The binder, a nanobody, covers a largely helical patch on bacterial L-fuculose-phosphate aldolase, where acidic and basic side chains flank a hydrophobic strip.

Target sequence: MDILKQNIIAAKDDLILAARRAVSSGLQTGTGGNISVRVPGSGLMVVKASGVAFDECVHDNIVVTDFQGNVQEGNLKPTQEFVLHASLYEKYGNIGAIVHTHSPYSIAWTYTKKDLPLITQHAMLKLKHSIPNLSYDTPTIPKEGMLEIYKNMDEKSGLQAFLLEGHGIVAIGKSAVKACQTAELIEETAKIVYLDAVLKSTLKEL

Starting nanobody: DVQLQASGGGSVQAGGSLRLSCVASQNITDFYLMGWYRQVPGSQRERVALISDDDTLYAGSVEGRFTISRDNAKNSIYLQMNNLKPEDSAVYYCRANRGGSYWGQGTQVTVSS

Folding the sequences together gives this model.
């Protein structure tokens, strides 16, 4: 048995399960967003191909690549956010998966220019830190843009996610399902923050 | 360090049923997911079923016939295999994920026509 091939197969399956969960949870529609899973001990990741919807991921359309963009398997292009995924895996050995979704309540919150507050007891327990809201001048994060992400992750022990202004959620985890669950909690939190603000405004007028 | 013990394989005629069991050496709530894979000689292992909390993922060829389940108290997962076909003949492997994959030794399933 080729252990590397076995681990690649398993990582692809984990990606497929988490990607379907993200669609079912309403985190991502269409062909936007991206998701990757580290292949342990190999210097490789499996990643959703550009132009493939989360719920369309299958073994044959998932890209296997190293962190320098050398594709090992697949004929499709990796995610446009390749630098984000690869840089995080190179910097932090404990990251097993990364989920980036274009989630509407989270995107809406980014336009306030503020970090996302954790206003529920569940979010406070699970997330520990207000979610950083980061802004970049380009549609994809350049390598030098990763320095601000590193600063937040290094200063905030246990930080599991951040927001990209006008773009969405980036969640990390030790597994793909865990990263997806973090993204779900962030989108839920953003929705509750919005509803709280609306309800408070409505009551104030009564 | 994680040990997975698979059992319940055997020979059955087409249309029959089998139930596979996989017992873990540690509390299975520590795993991010578990599942069953199968392999025929000369082929790569293929996913049969995965389970993570309440989420499941089945191979299309077994959906509606196979059911994966967890029993946290017994540190076990199961695969109920109904309406078995000769194409289901394979060695079945249990898998757990906790920052990497852990694999059990296989259990042989043989379905005769």
């Amino acid at each position: 048995m080729d252990i590397l091939k076995q681990n690649i197969i398993a990582a692809k399956d984990d990606l497929i399960l988490a990607a379907r969960r993200a669609v079912s949870s309403g985190l991502q529609t269409g062909t936007g967003g991206n998701i990757s899973v580290r292949v342990p001990g190999s210097g490789l990741m499996v990643v959703k191909a550009s132009g493939v919807a989360f719920d369309e991921c299958v073994h044959d359309n998932i890209v296997v690549t190293d962190f320098q963009g050398n594709v090992q398997e697949g004929n499709l292009k990796p995610t446009q956010e390749f630098v984000l995924h690869a840089s995080l895996y190179e910097k932090y050995g404990n990251i097993g998966a990364i989920v980036h979704t274009h989630s509407p309540y989270s995107i809406a919150w980014t336009y306030t220019k503020k970090d996302l507050p954790l206003i529920t007891q569940h979010a406070m327990l699970k997330l520990k830190h207000s979610i950083p809201n980061l802004s970049y001048d380009t549609p994809t994060i350049p390598k030098e843009g990763m320095l601000e992400i590193y600063k937040n992750m290094d200063e905030k022990s246990g930080l599991q996610a951040f927001l990209l202004e006008g773009h969405g959620i980036v969640a990390i985890g030790k597994s793909a399902v865990k990263a997806c669950q973090t993204a779900e909690l962030i989108e839920e939190t953003a929705k509750i923050v919005y509803l709280d603000a609306v309800l408070k405004s409505t009551l104030k007028e009564l | 360090d994680v040990q997975l013990q698979a059992s319940g394989g055997g020979s059955v005629q087409a249309g029959g049923s089998l139930r596979l069991s996989c017992v873990a050496s540690q509390n299975i709530t520590d795993f991010y997911l578990m599942g069953w894979y199968r392999q025929v000689p000369g082929s790569q292992r293929e996913r049969v079923a995965l389970i993570s909390d309440d989420d499941t993922l089945y191979a299309g060829s077994v959906e509606g016939r196979f059911t994966i389940s967890r029993d946290n108290a017994k540190n076990s997962i199961y695969l109920q295999m109904n309406n078995l076909k000769p194409e289901d003949s394979a060695v079945y492997y249990c898998r757990a994920n906790r920052g990497g994959s852990y694999w059990g030794q296989g259990t042989q399933v043989t379905v005769s026509s």

The patch includes the target's acidic D13 and D14, hydrophobic I16 and L17, basic R20 and R21, and a neighbouring stretch from K174 to Q181. Numbering is sequential along each chain, with no antibody scheme. Every structure and binding effect described here is predicted by computation, not measured. Each mutant carries edits to the nanobody and is compared with the baseline, the best design so far.

## Position 50

What does L50F do in CDR2?

Result: Predicted affinity falls sharply. The binder's L50 rests against the target's D13, and with phenylalanine there is no reliable binding pose. The ring may be too bulky beside an aspartate that the binder's Y37 and R47 also hold.

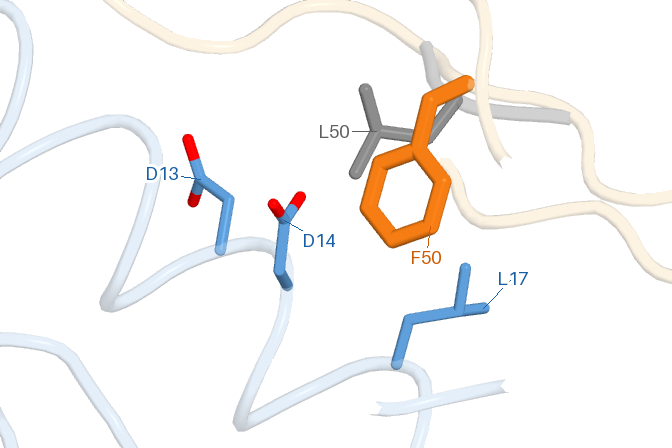
L50F overlaid on the baseline pose near the target's D13, D14 and L17, with the old side chain gray, the new one orange and target residues blue. Only one of the repeated predictions is pictured each time, with dashes for its possible hydrogen bonds; the discussion ignores those that don't recur across predictions.

## Positions 33, 55 and 98

How do L33W, D55L and R98G fare together?

Result: The mutant scores far below the baseline and cannot be placed with confidence. The edits put a large ring where leucine meets the target's D14, remove a salt bridge to its R21, and strip a CDR3 arginine with no stable contact. Crowding is possible, but no edit is isolated.

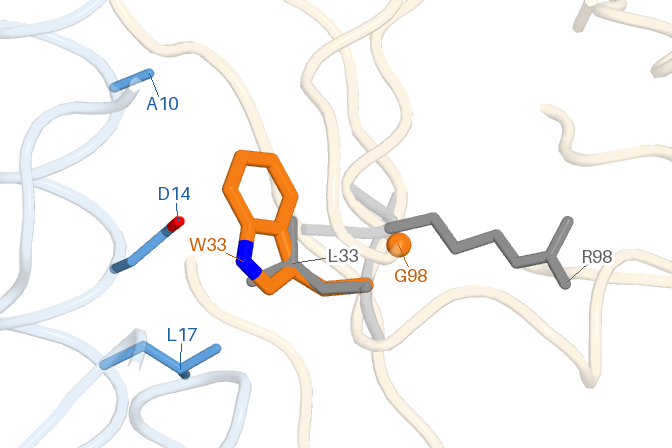
L33W and R98G overlaid on the baseline pose near the target's A10, D14 and L17.

## Positions 32 and 54

What happens with Y32H in CDR1 and D54G in CDR2?

Result: The pair is predicted to be very damaging. The binder's Y32 lies against the target's K174, S175 and K178, while its D54 has no lasting contact. The mutant's pose is uncertain, so neither the smaller ring nor the more flexible loop can be singled out.

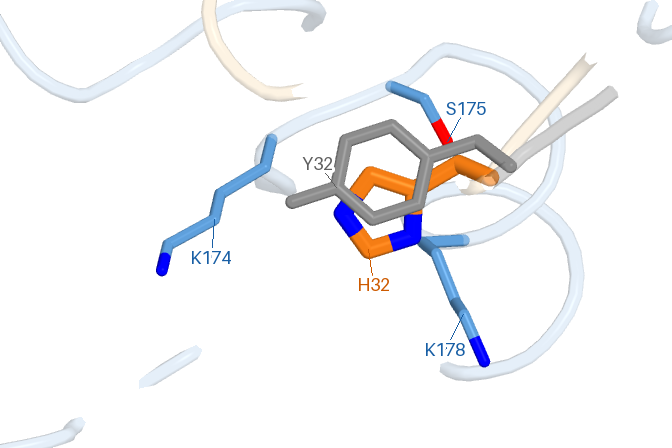
Y32H beside the target's K174, S175 and K178.

## Positions 32, 57 and 99

What is the effect of Y32W, L57Y and G99L?

Result: They are expected to reduce affinity greatly, and no dependable pose emerges. All add bulk: at position 32 by the target's K174, at 57 where leucine fits against its I16, L17 and R20, and at 99 where glycine grazes its P40. Any of these sites could lack room.

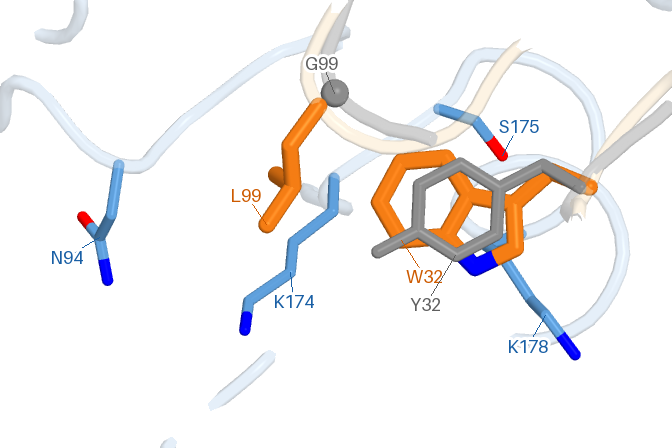
Y32W and G99L overlaid on the baseline pose near the target's N94, K174, S175 and K178.

## Positions 97 and 101

How does CDR3 respond to N97D and S101R?

Result: Predicted affinity drops steeply, and the pose becomes unreliable. The binder's N97 hydrogen-bonds to the target's D14, so aspartate would bring like charges together. Arginine also adds bulk where serine brushes the target's N7 and A10, and either edit could be responsible.

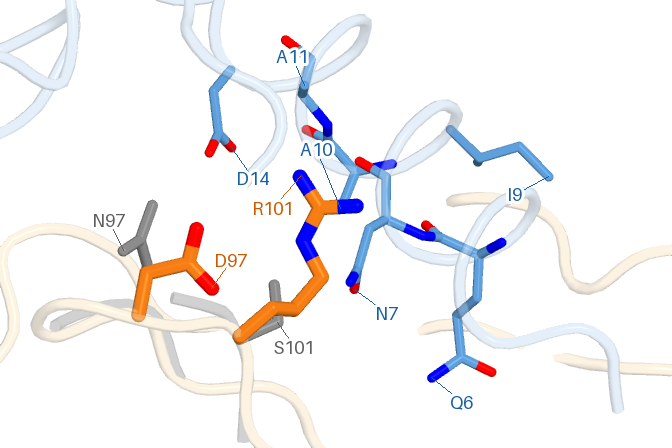
S101R and N97D overlaid on the baseline pose near the target's N7, A10 and D14.

## Position 99

What does G99Y do alone?

Result: This edit is predicted to be severely damaging, leaving no well-defined pose. The binder's glycine only skims the target's P40, so lost contacts explain little. CDR3 may need the small size or backbone freedom of glycine here.

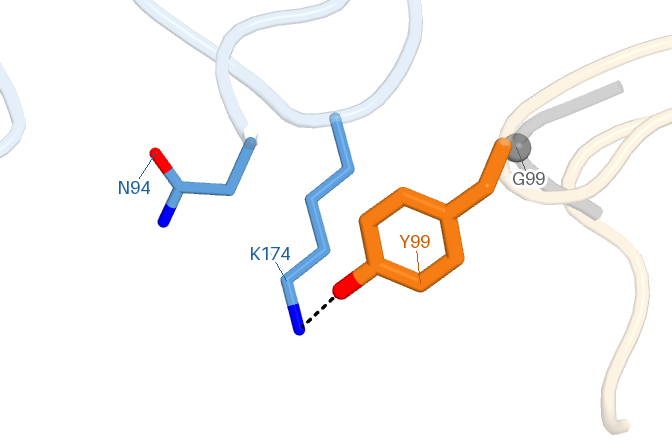
G99Y overlaid near the target's N94 and K174.

## Positions 33 and 100

How does L33G in CDR1 combine with G100T in CDR3?

Result: The pair is predicted to be advantageous and becomes the baseline. Position 33 gives up its contact with the target's D14, and the binder's S52 loosens from the target's V177. Threonine, like the glycine before it, just reaches the target's P40. These contacts do not explain the gain.

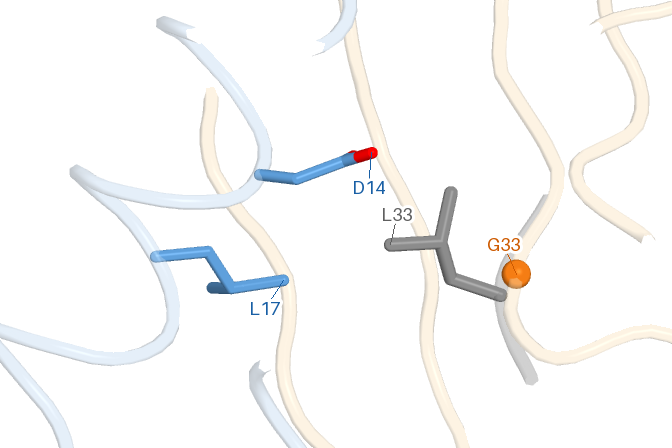
L33G beside the target's D14 and L17.

## Position 32

What does Y32H do on its own?

Result: It scores below the baseline. Histidine lies against the target's K174 and S175 just as tyrosine does. The contacts offer no clear cause, though the smaller ring may cover less surface in this setting.

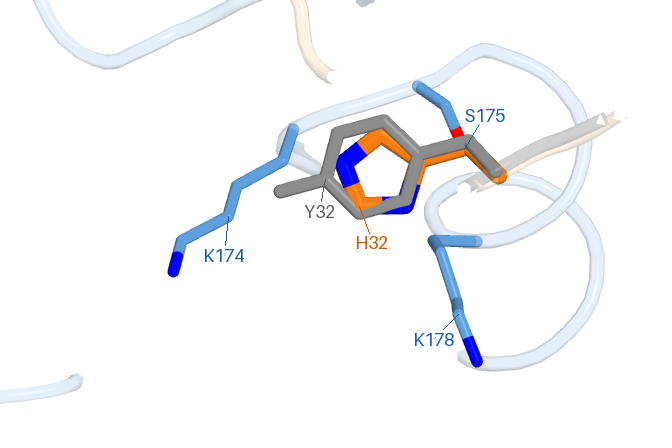
Y32H near the target's K174, S175 and K178.

## Positions 52 and 95

What follows from S52A in CDR2 and R95K in CDR3?

Result: A large fall in affinity is predicted, with no trustworthy pose. The binder's S52 lightly touches the target's L17 and V177, whereas its R95 meets A10 and forms a salt bridge with D14. Lysine keeps the charge but may miss arginine's reach and geometry; the lost serine hydroxyl could also matter.

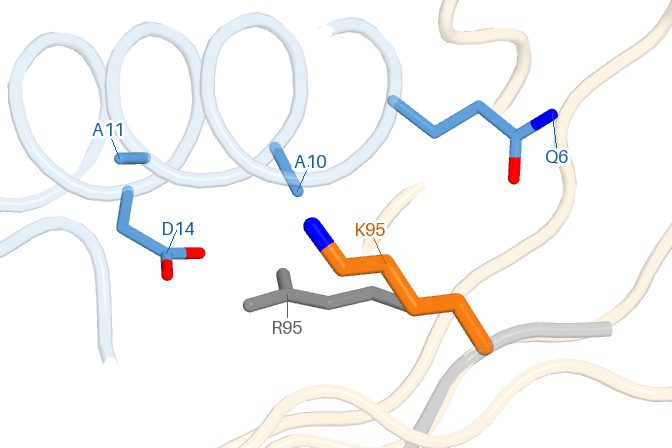
R95K overlaid on the baseline pose near the target's Q6, A10, A11 and D14.

## Position 98

What does reversing a CDR3 charge with R98D do?

Result: The edit is expected to reduce affinity. Neither arginine nor aspartate makes a persistent contact with the target, so any effect is probably indirect.

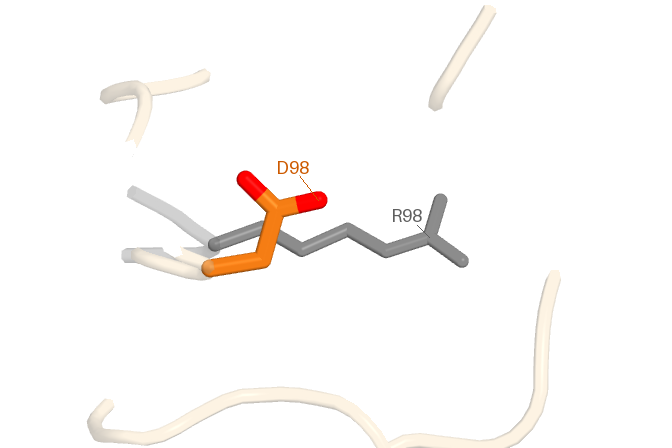
R98D, with no target residue close enough to draw.

## Positions 95 and 99

How do R95I and G99R fare in CDR3?

Result: The mutant scores far below the baseline and lacks a convincing pose. Isoleucine cannot keep the salt bridge to the target's D14, and arginine fills the glycine site near its P40. Both are plausible causes.

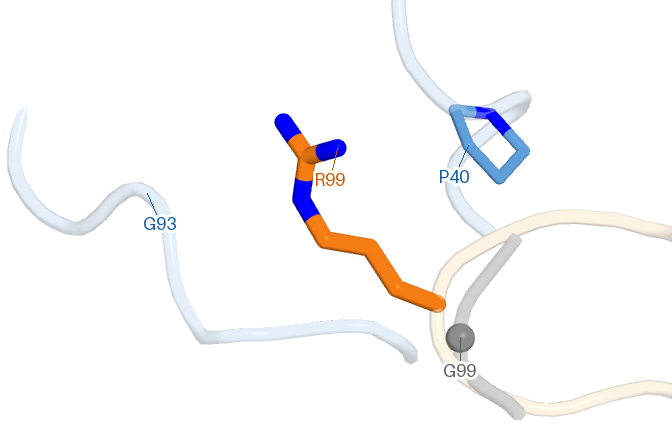
G99R overlaid on the baseline pose near the target's P40 and G93.

## Positions 29, 32 and 98

What happens when T29D joins Y32H and R98D?

Result: Predicted affinity rises, and all three edits are carried forward. The binder's H32 now hydrogen-bonds to the target's S175 and lies against V177 and K178. The binder's D98 grazes the target's K174, while D29 makes no stable contact. Elsewhere, the binder's D53 gains a salt bridge to the target's R21, and its W103 leaves the target's Q6.

Added negative charge may suit this lysine-bearing edge. Yet Y32H and R98D each score below the baseline alone, so the gain belongs to the combination, and T29D is never tested separately.

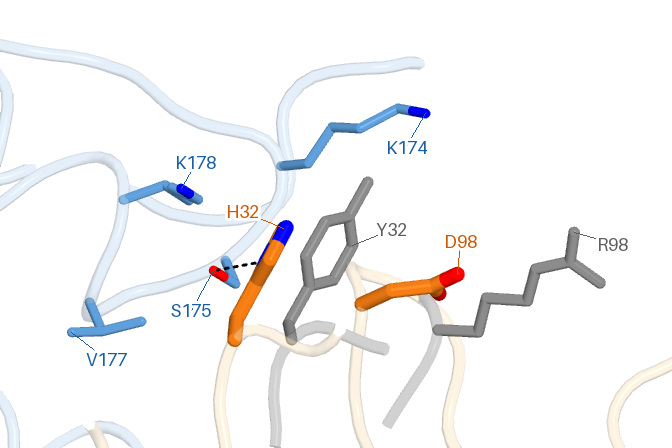
Y32H and R98D near the target's K174, S175, V177 and K178.

## Position 55

What does D55F do in CDR2?

Result: It is expected to enhance affinity and joins the baseline. A salt bridge to the target's R21 gives way to packing against R21 and S24, while the binder's H32 loses touch with the target's V177. An aromatic ring can cover much of an arginine side chain, which may be worth more than an exposed charge pair.

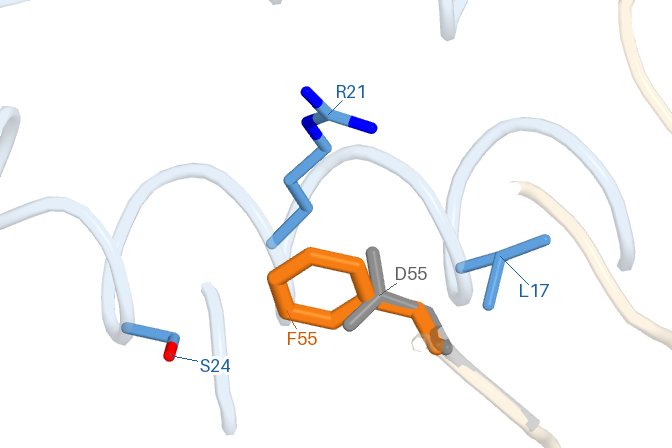
D55F beside the target's L17, R21 and S24.

## Positions 32, 55 and 97

What comes of H32Y, F55D and N97D together?

Result: The set is predicted to be highly damaging, and the pose is unresolved. It removes the histidine that bonds to the target's S175 and the ring that covers R21 and S24. It also puts an acid beside the target's D14. Repulsion fits both N97D mutants, though neither isolates it.

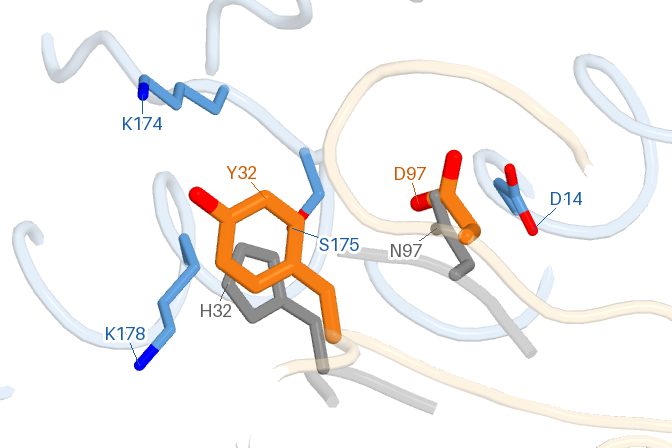
H32Y and N97D near the target's D14, K174, S175 and K178.

## Positions 33 and 53

What is the effect of G33L with D53G?

Result: This mutant scores above the baseline and replaces it. The restored leucine now packs against the target's L17, a hydrophobic partner, where it originally met D14. Glycine at 53 gives up a salt bridge to the target's R21 and a hydrogen bond to Q181. The new packing or a freer CDR2 may outweigh those losses, but the edits are not separated.

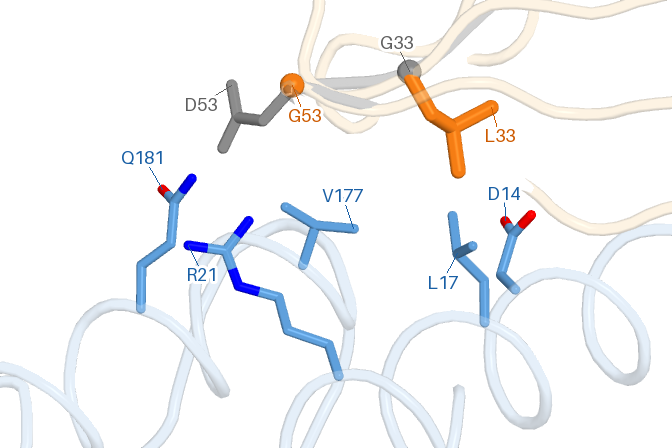
G33L and D53G near the target's D14, L17, R21, V177 and Q181.

## Positions 32, 55 and 99

How do H32Y, F55D and G99R fare together?

Result: Predicted affinity falls a long way. Tyrosine packs against the target's K174, S175 and K178 but lacks histidine's hydrogen bond. Aspartate regains the salt bridge to the target's R21 and loses S24. Arginine, replacing a glycine that brushes the target's K174 and S175, bonds to the target's G93 backbone and meets N94. The binder's W103 also leaves the target's Q6. The new contacts apparently fail to compensate, though the blame cannot be divided.

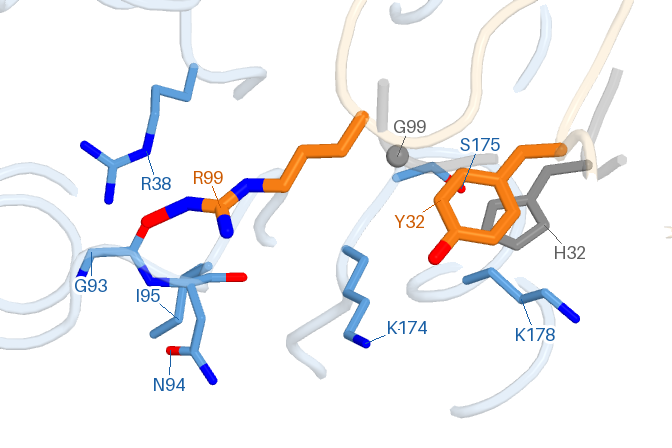
H32Y and G99R near the target's G93, N94, K174, S175 and K178.

## What the target wants

The best design comes from the G33L and D53G mutant. It differs from the start by T29D, Y32H, D53G, D55F, R98D and G100T, scores far above it, and has a confidently predicted interface.

Final nanobody: DVQLQASGGGSVQAGGSLRLSCVASQNIDDFHLMGWYRQVPGSQRERVALISGDFTLYAGSVEGRFTISRDNAKNSIYLQMNNLKPEDSAVYYCRANDGTSYWGQGTQVTVSS

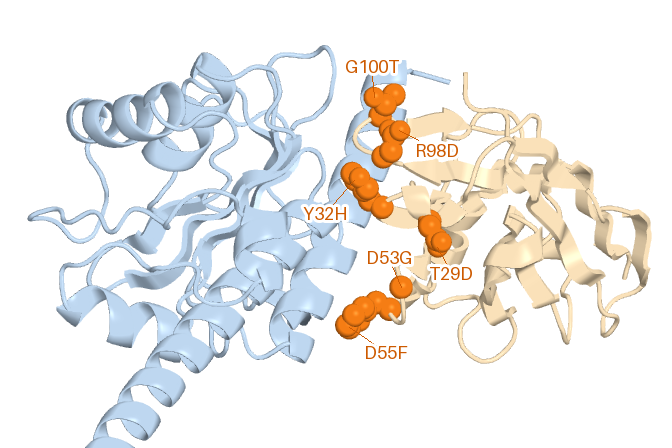
The final complex, with the target pale blue, the binder pale orange and side chains that differ from the start as orange spheres.

The predictions favor meeting the target's acidic pair with positive charges and hydrogen-bond donors: the binder's Y37 and R47 at D13, and its R95 and N97 at D14. The binder's framework residues Q44, R45 and W103 cover the target's N-terminal end.

They also favor leucines at binder positions 33, 50 and 57, along the target's D13 to R20, and phenylalanine at 55 over R21 and S24. Histidine at 32 suits the target's S175, but its predicted benefit appears only in combination with D29 and D98.

The edits to avoid on single-edit evidence are phenylalanine at 50 and tyrosine at 99, and every mutant that replaces the binder's G99 scores far lower. Replacing R95, placing an acid at 97, and adding larger rings at 32, 33 or 57 are also disfavored in the predictions, though each is seen only alongside other edits.